# Side-chain swaps at a nanobody interface with a Breznakia protein

A methionine on one helix of the target stood at the centre of the binding site, contacted by the nanobody's framework, CDR2 and CDR3. The target was a pyridoxamine 5'-phosphate oxidase family protein from Breznakia. All structures and outcomes here were predicted by a structural model and, though plausible, have not been checked by experiment.

Target sequence: MNYLDIFYQTMEEAKNIAVATSIKDKPHVRIMDFVYDKDKNIIYIATFKNNTKVNEFKENPNVSFTTLPTQSQKHVRSIDAIVKKSETSIFDIADAFIQKNPEFKNTLDMAGPMLDVFEIHSNHFTVIPDIKNAKTITI

Starting nanobody: QVQLVESGGGLVQAGDSLRLSCAASGRILIFEAQGWFRQAPGKERERVASIFVSYGITDYADSVKGRFTISRDNAKRTLYLQMNTLKPEDTAVYYCAAGGLYYPLYWGQGTQVTVSS

The two are predicted to dock like this:
């Protein structure tokens, strides 16, 4: 399996992404659910409207991320990603989020109308298939 | 261990008002979102109203817009549902819920609201 195949497999299998932001040289990081759209090369994330991280995205759209490692230690990182607000409603992509994490259904039921969707864009991903190997790919 | 306790339900007539309260206690005292759900006999539980606690953003099911108001007293850690112009179809057990995007919902045991013609 080549690194591109491992990339797509990892982005489908991983449930969580740690997203790092920076504002005035102060780093912040949090774990979020995500969905990757292979056709558009977009990572979708959701957060509550007016959450403080929304302001962080606006003031500095430069982010980095890592998926959380699977049991096989497989994960994907990017250090040069850009975040922006999506025109997509959470309801338009909810099935994909629920498929990755069925507990998201509860959050959607409670708070779906209070969620905004953001997109993370990157052309460079470091793919780590195991503890011995890593390669940066361009997409 | 989070505990949510609803109160304020009862039997009322169509056109009346009720105010439901939900007191939160326990080790987890800050939630991203809170809401009211209801379940009528033989029906699925449905969302009635939600509030994003830190910013006060609210949302309502279409069936209750203009009649119900969700609010929160942050000092008392109490969620409210003001129900005006009640209709027989509002009859249900009303549940308080609290949680966030990335952790499970906590539910109260419910309070009965019955609206007679």
């Amino acid at each position: 399996m080549n690194y591109l195949d491992i990339f797509y497999q990892t982005m489908e299998e991983a449930k969580n992404i740690a997203v790092a932001t920076s504002i005035k040289d102060k780093p912040h990081v949090r774990i979020m659910d995500f969905v990757y759209d292979k056709d558009k090369n977009i990572i979708y994330i959701a957060t509550f409207k007016n959450n403080t991280k929304v302001n962080e995205f606006k003031e500095n759209p430069n982010v980095s991320f890592t998926t959380l490692p699977t049991q096989s230690q497989k994960h994907v990182r990017s250090i040069d990603a850009i975040v922006k607000k999506s025109e997509t409603s959470i309801f338009d992509i909810a099935d994909a989020f629920i498929q990755k994490n069925p507990e998201f259904k509860n959050t959607l039921d409670m708070a779906g109308p209070m969620l905004d969707v953001f997109e993370i864009h990157s052309n460079h991903f470091t793919v780590i298939p195991d503890i011995k190997n890593a390669k940066t790919i361009t997409i | 261990q989070v505990q949510l306790v609803e109160s304020g339900g009862g039997l009322v007539q169509a056109g009346d008002s009720l105010r439901l309260s939900c007191a939160a206690s326990g080790r987890i005292l800050i939630f991203e979102a809170q809401g009211w759900f209801r379940q009528a006999p033989g029906k699925e539980r449905e969302r009635v109203a939600s509030i994003f606690v830190s910013y006060g953003i609210t949302d309502y099911a279409d069936s209750v817009k203009g009649r119900f108001t969700i609010s929160r007293d942050n000092a008392k850690r109490t969620l409210y549902l003001q129900m005006n112009t009640l209709k027989p179809e509002d009859t249900a057990v009303y549940y308080c819920a609290a949680g966030g995007l990335y952790y499970p919902l906590y539910w109260g045991q419910g309070t009965q609201v019955t609206v007679s013609s």

Residues are numbered sequentially along each chain, not by an antibody scheme. The methionine, Met110, shared its helix with target Glu103, Phe104, Asn106 and Thr107. The site also took in a loop bearing Pro113 and Met114, the stretch from Phe48 to Asn51, and a strand carrying Asp33. Each round altered the working design, the best binder up to that point.

## The Met110 backbone and the CDR1 edge

In round 1, S50N made the nanobody less likely to bind, by the model. Binder Ser50, in CDR2, had formed a hydrogen bond to the backbone of target Met110. Asparagine can also donate such a bond, but its longer side chain may not have fitted so close to the helix. The variant could not be placed reliably, and serine stayed.

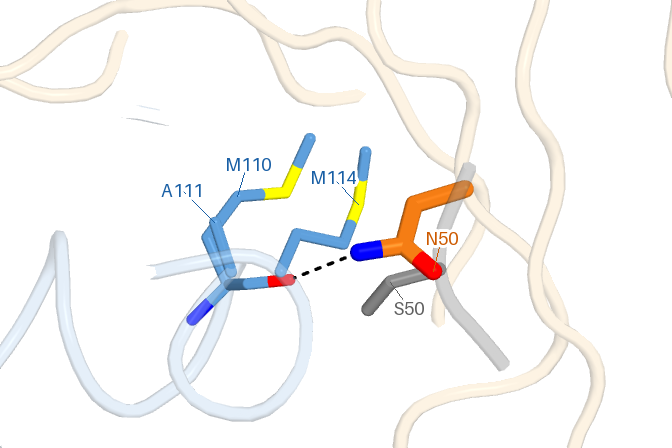
The S50N swap, with the old side chain in gray, the new one in orange, and target Met110, Ala111 and Met114 in blue. Only one of the repeated predictions is pictured each time, with dashes for its possible hydrogen bonds; the discussion ignores those that don't recur across predictions.

Round 2 combined E32L/D59Y and lowered the predicted likelihood of binding. Binder Glu32 in CDR1 had rested against target Phe48, and binder Asp59 in CDR2 against target Pro113. Both swaps replaced an acid with a more hydrophobic group, but no dependable complex emerged to show which caused the loss. Neither was kept.

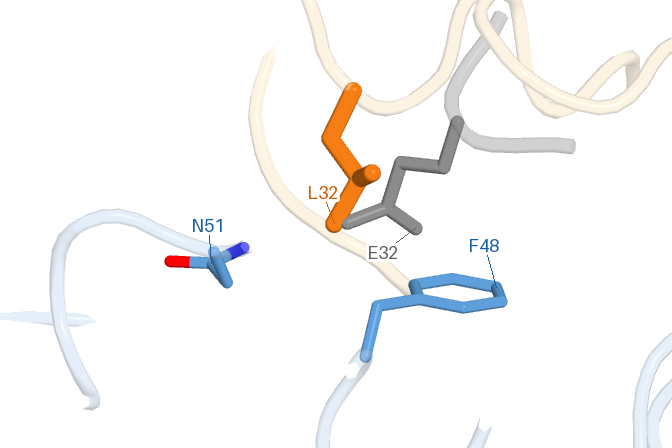
The E32L swap beside target Phe48 and Asn51.

With F31L in round 3, the model judged binding more likely. Neither phenylalanine nor leucine at this CDR1 position held a lasting contact with the target, so the contacts did not explain the gain. An indirect effect on loop shape was possible. Leu31 entered the working design.

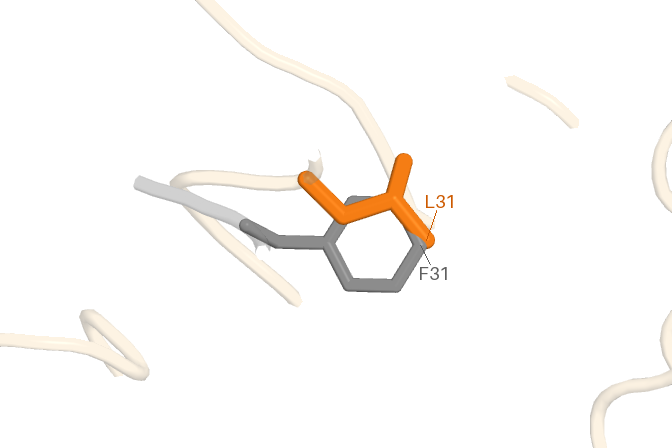
The F31L swap, with no target residue near enough to be drawn.

## Contacts along the target helix

Round 4 tested L101Y, which was less likely to bind in the model. Binder Leu101, in CDR3, had lain among target Thr47, Phe48, Thr107 and Leu115. Tyrosine's larger ring and polar tip may have suited that partly hydrophobic space poorly, although the variant's placement was too uncertain to confirm this. Leucine was retained.

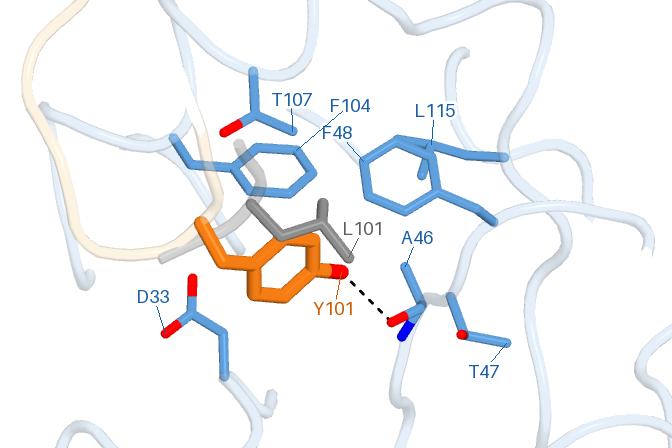
The L101Y swap among target residues including Thr47, Phe48, Thr107 and Leu115.

Q34T/L105V, in round 5, left the computed chance of binding about the same. Binder position 34 only grazed target Met110, whether as glutamine or threonine. In CDR3, valine reached target Asn106 and Met110 just as leucine had. The shorter side chains apparently did the same work, and the pair was not adopted.

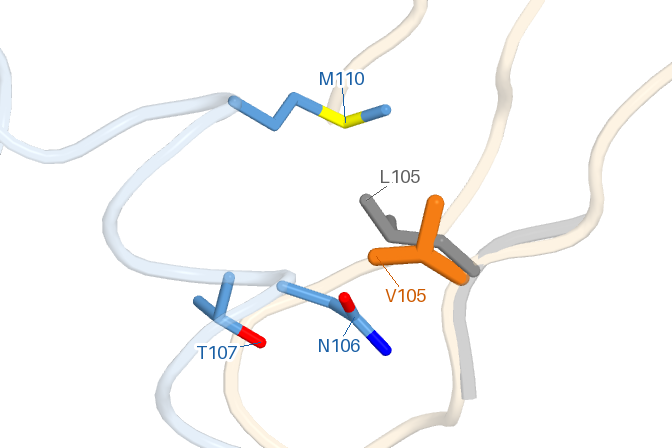
The L105V swap next to target Asn106, Thr107 and Met110.

## CDR2 against target Phe48 and Met114

Round 6 introduced F52L/Y55S, and the design became far more likely to bind, by the model. Binder Phe52 had touched target Phe48, Ala111 and Met114, and leucine kept Phe48 and Met114. Binder position 55 stayed peripheral, brushing target Asn50 and Asn51 as tyrosine, and Lys49 and Asn50 as serine.

Nearby, binder Ile57 gained contact with target Lys49, and binder Asp59 with target Met114. Binder Phe37 lost target Asp109, while binder Leu101 lost target Thr47 and Leu115. Shedding aromatic bulk may have let CDR2 settle more closely, though neither swap could be credited alone. Both were carried forward.

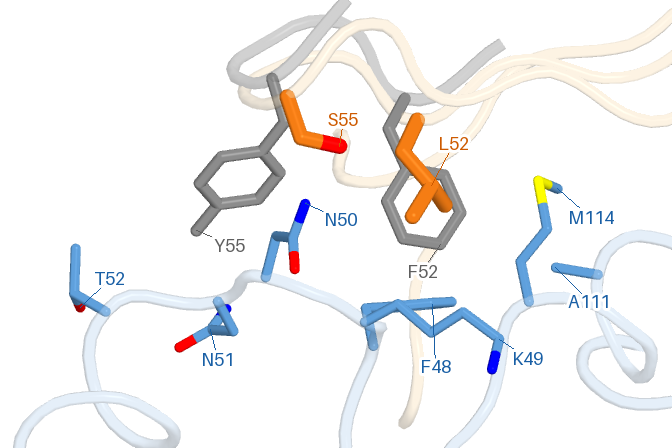
The F52L/Y55S swaps with target residues including Phe48, Lys49, Asn50 and Met114.

In round 7, L52K/L101Q reduced the modelled likelihood of binding. The nanobody took up a different pose. Binder Lys52 lay near the like charge of target Lys53, whereas leucine had packed against Phe48 and Met114. Binder Gln101 met target Ile31, in place of leucine's contact with Phe48 and backbone hydrogen bond to Thr107. Repulsion and lost hydrophobic packing were both plausible causes, and the pair was dropped.

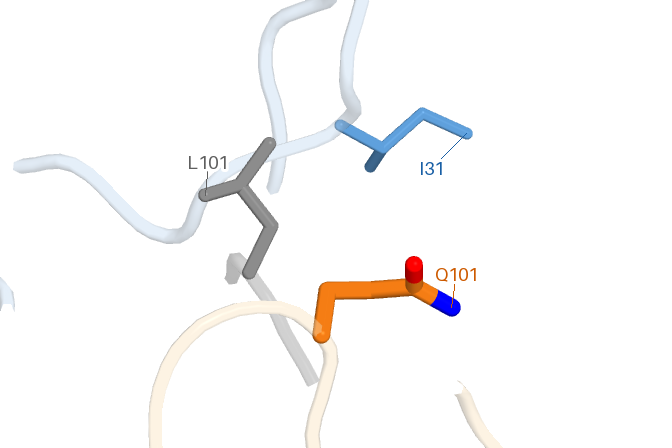
The L101Q swap near target Ile31, with the old binder laid onto the new pose.

S50Y/D59E, in round 8, was predicted to be far less likely to bind. Binder Ser50 had bonded to the target Met110 backbone, and binder Asp59 had lain against target Pro113 and Met114. The variant gave no trustworthy arrangement and was discarded. Crowding at binder position 50 would agree with round 1, but the longer acid at 59 may also have contributed.

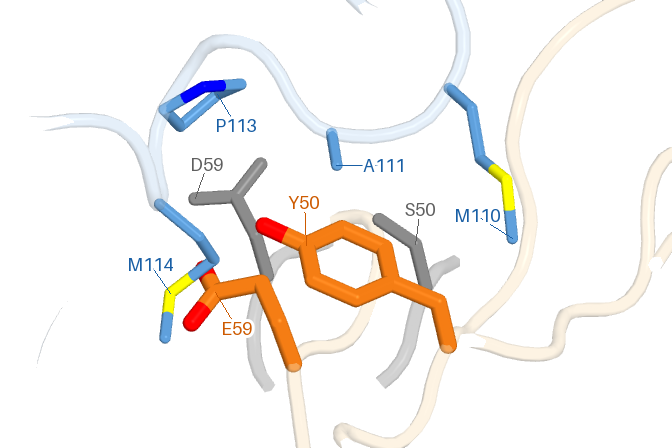
The S50Y/D59E swaps beside target Met110, Ala111, Pro113 and Met114.

Round 9 tried L52Y, which the model rated less likely to bind. Tyrosine kept the contacts with target Phe48 and Met114 and added packing and a hydrogen bond to Asn51. Binder Leu101 gained packing against target Thr107 and Leu115, but binder Asp59 lost target Met114. This partly reversed the shifts of round 6, suggesting that a ring here seated CDR2 less well despite the added bond. Leu52 remained.

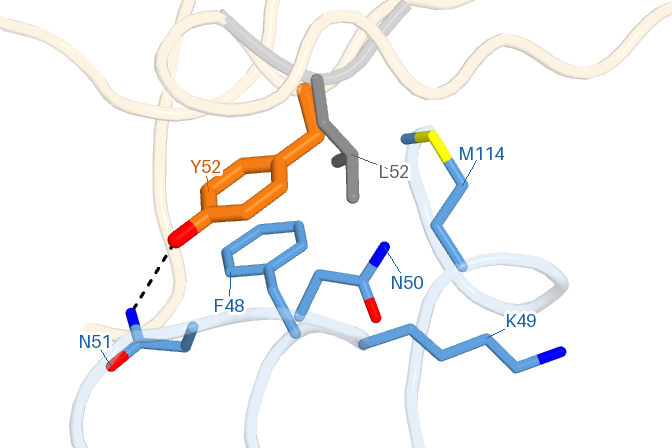
The L52Y swap with target Phe48, Lys49, Asn50, Asn51 and Met114.

After L52M in round 10, binding was far less likely, by the model. Methionine touched target Phe48 and Met114 as leucine had, and binder Leu101 gained target Thr47. However, binder Ile57 came away from target Lys49 and Met114. A flexible, unbranched chain may have supported neighbouring CDR2 contacts less well than leucine did. The swap was rejected.

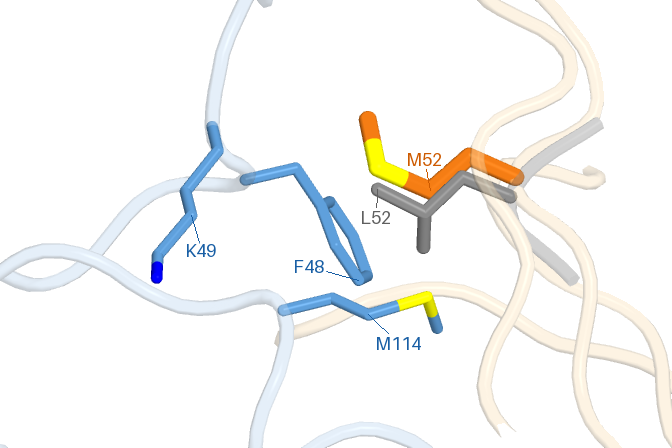
The L52M swap against target Phe48, Lys49 and Met114.

## CDR3 between the helix and target Asp33

P104D, in round 11, made no appreciable difference to the predicted chance of binding. Binder Pro104 had leaned on target Glu103, whereas aspartate found no stable partner. Binder Tyr103 gained a hydrogen bond to target Asp33 and packed against Asp33 and Asn101. Meanwhile, binder Gly100 lost its backbone bond to target Thr107, and binder Leu101 and Tyr102 left target Phe48 and Asp33, respectively. Gains and losses seemed to cancel, and proline stayed.

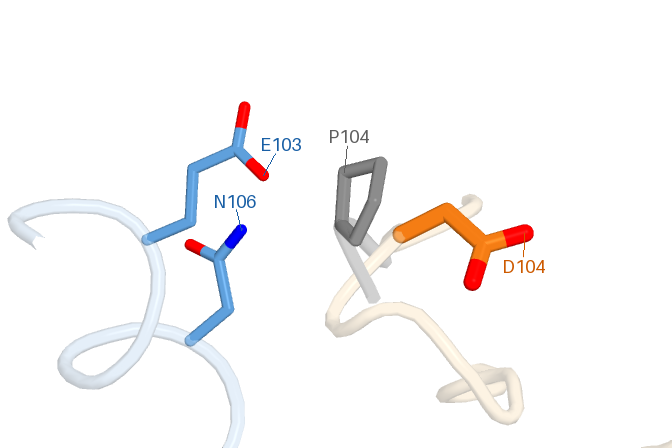
The P104D swap near target Glu103 and Asn106.

In round 12, G99V made the nanobody more likely to bind, according to the model. Glycine had only skimmed target Met110, while valine packed against Asn106, Thr107 and Met110. Elsewhere, CDR3 traded contacts as in round 11, with binder Tyr103 engaging target Asp33 and Asn101. Since that trade had brought no net gain before, valine's own packing on the helix was the likelier source of improvement. Val99 joined the working design.

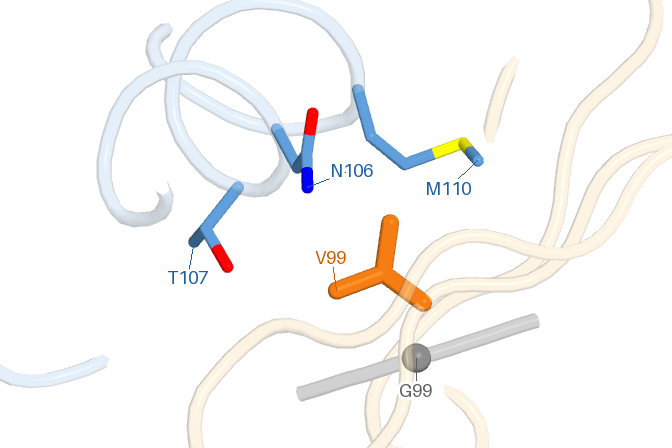
The G99V swap with target Asn106, Thr107 and Met110.

Round 13 tested Y103F, and the computed likelihood of binding fell. Phenylalanine preserved the packing against target Asp33, Asn101, Glu103, Phe104 and Thr107, along with the backbone hydrogen bond to Asn106. Lacking a hydroxyl, it lost the hydrogen bond to Asp33, and binder Val99 also lost target Thr107. The comparison pointed to a useful pairing of hydroxyl and acid, and tyrosine was kept.

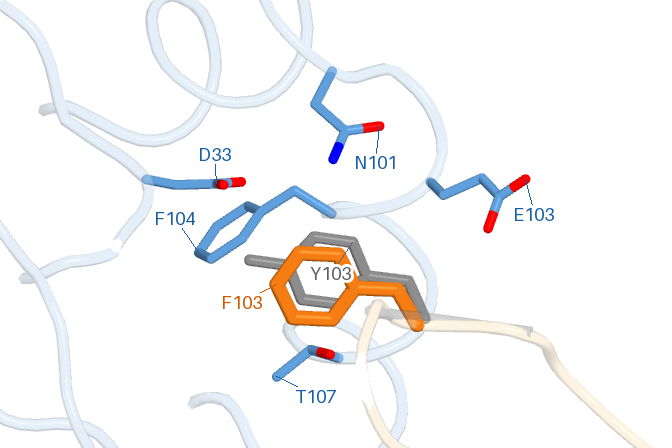
The Y103F swap among target Asp33, Asn101, Glu103, Phe104 and Thr107.

## Aliphatic side chains around target Met114

I57A, in round 14, was about as likely to bind as the working design, by the model. Binder Ile57 had packed against target Lys49, Asn50 and Met114, while alanine scarcely reached Asn50 and Met114. That packing therefore seemed dispensable, and its loss alone probably did not account for the large decline in round 10. Isoleucine was left in place.

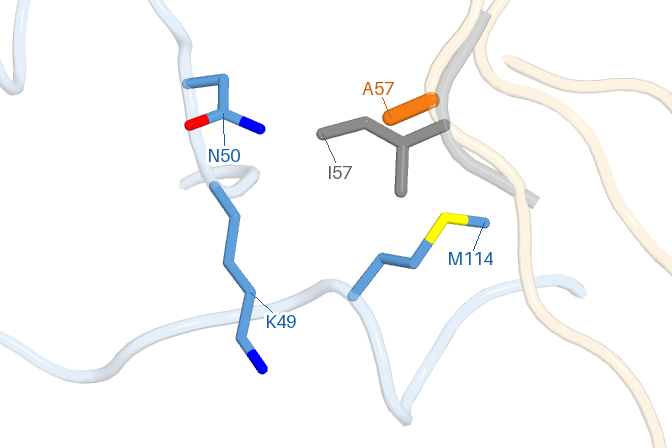
The I57A swap beside target Lys49, Asn50 and Met114.

Round 15 brought L52I, with essentially no change in the modelled chance of binding. Isoleucine contacted target Phe48 and Met114, as leucine did. Set beside the tyrosine and methionine results, this suggested that the position suited a compact, branched aliphatic group, with some freedom in where it branched. The working design kept leucine.

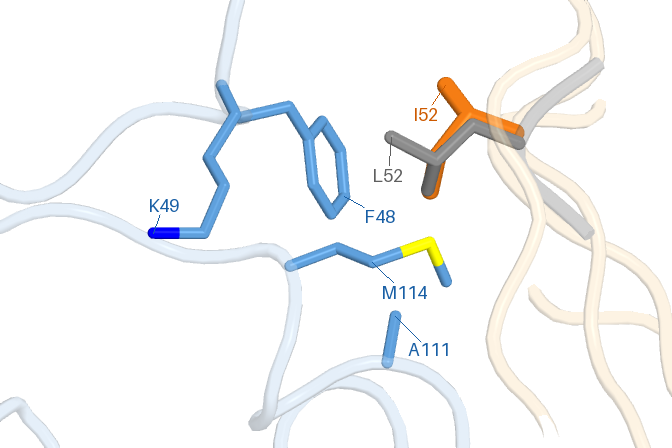
The L52I swap with target Phe48, Lys49, Ala111 and Met114.

## The target's Asp33 strand and Pro113 loop

With L101Y/Y103L in round 16, the model found binding far less likely. Binder Leu101 by then had no persistent contact, and tyrosine there merely brushed target Ile31. Binder Leu103 held none of Tyr103's packing or its hydrogen bonds to target Asp33 and Asn106, and binder Val99 lost target Thr107. Removing Tyr103 was a plausible main cause, although L101Y had also been unfavorable alone in an earlier design. Neither swap was retained.

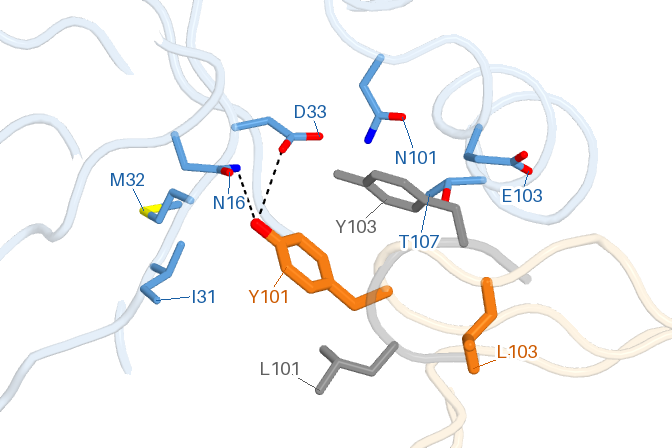
The L101Y/Y103L swaps with target residues including Ile31, Asp33, Asn101 and Thr107.

In round 17, D59M left the design less likely to bind, by the model. Methionine kept aspartate's contacts with target Pro113 and Met114 and added Ala111, while binder Arg47 gained a hydrogen bond to the backbone of target Asp109. These added contacts did not explain the decline. Asp59 was kept.

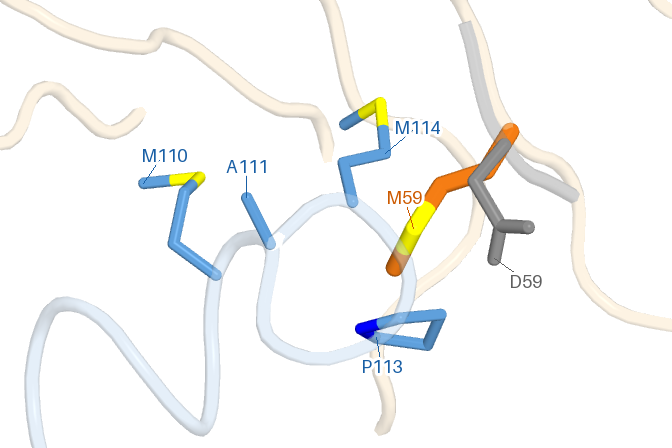
The D59M swap beside target Met110, Ala111, Pro113 and Met114.

## The interface as a whole

The best design was that of round 12, carrying F31L/F52L/Y55S/G99V. By the model, it was far more likely to bind than the starting nanobody, and its interface was predicted with confidence.

Final nanobody: QVQLVESGGGLVQAGDSLRLSCAASGRILILEAQGWFRQAPGKERERVASILVSSGITDYADSVKGRFTISRDNAKRTLYLQMNTLKPEDTAVYYCAAVGLYYPLYWGQGTQVTVSS

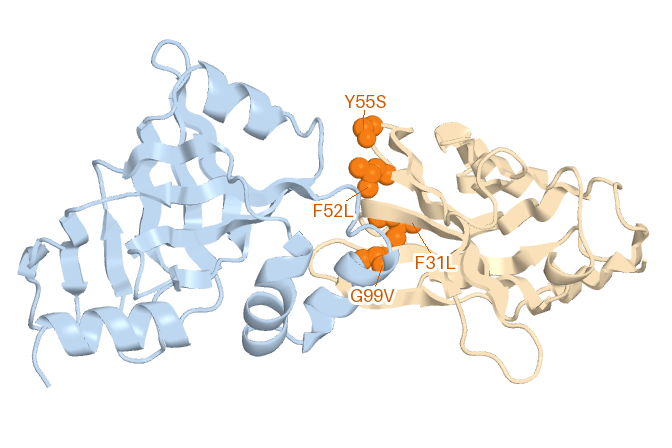
The final complex, with the target in pale blue, the binder in pale orange and side chains that differ from the start as orange spheres.

The predictions favored a binder that surrounded target Met110 with Phe37, Arg47, Ser50 and Val99, using the small serine to bond to the backbone and the valine to pack along the helix. They favored tyrosine at binder position 103, with its ring against the helix and its hydroxyl toward target Asp33, and leucine or isoleucine at position 52, against target Phe48 and Met114. Binder Leu31 helped without steady contact, and Ser55 was tested only alongside Leu52. Binder positions 34, 57, 104 and 105 tolerated the swaps tried.

The predictions argued against enlarging binder Ser50, placing tyrosine at 101, removing the hydroxyl at 103, or putting tyrosine, methionine or possibly lysine at 52. Every design that replaced binder Asp59 also fared worse, though only methionine was tested alone. At this site, side-chain shape and well-placed hydrogen bonds appeared to matter more than added contact.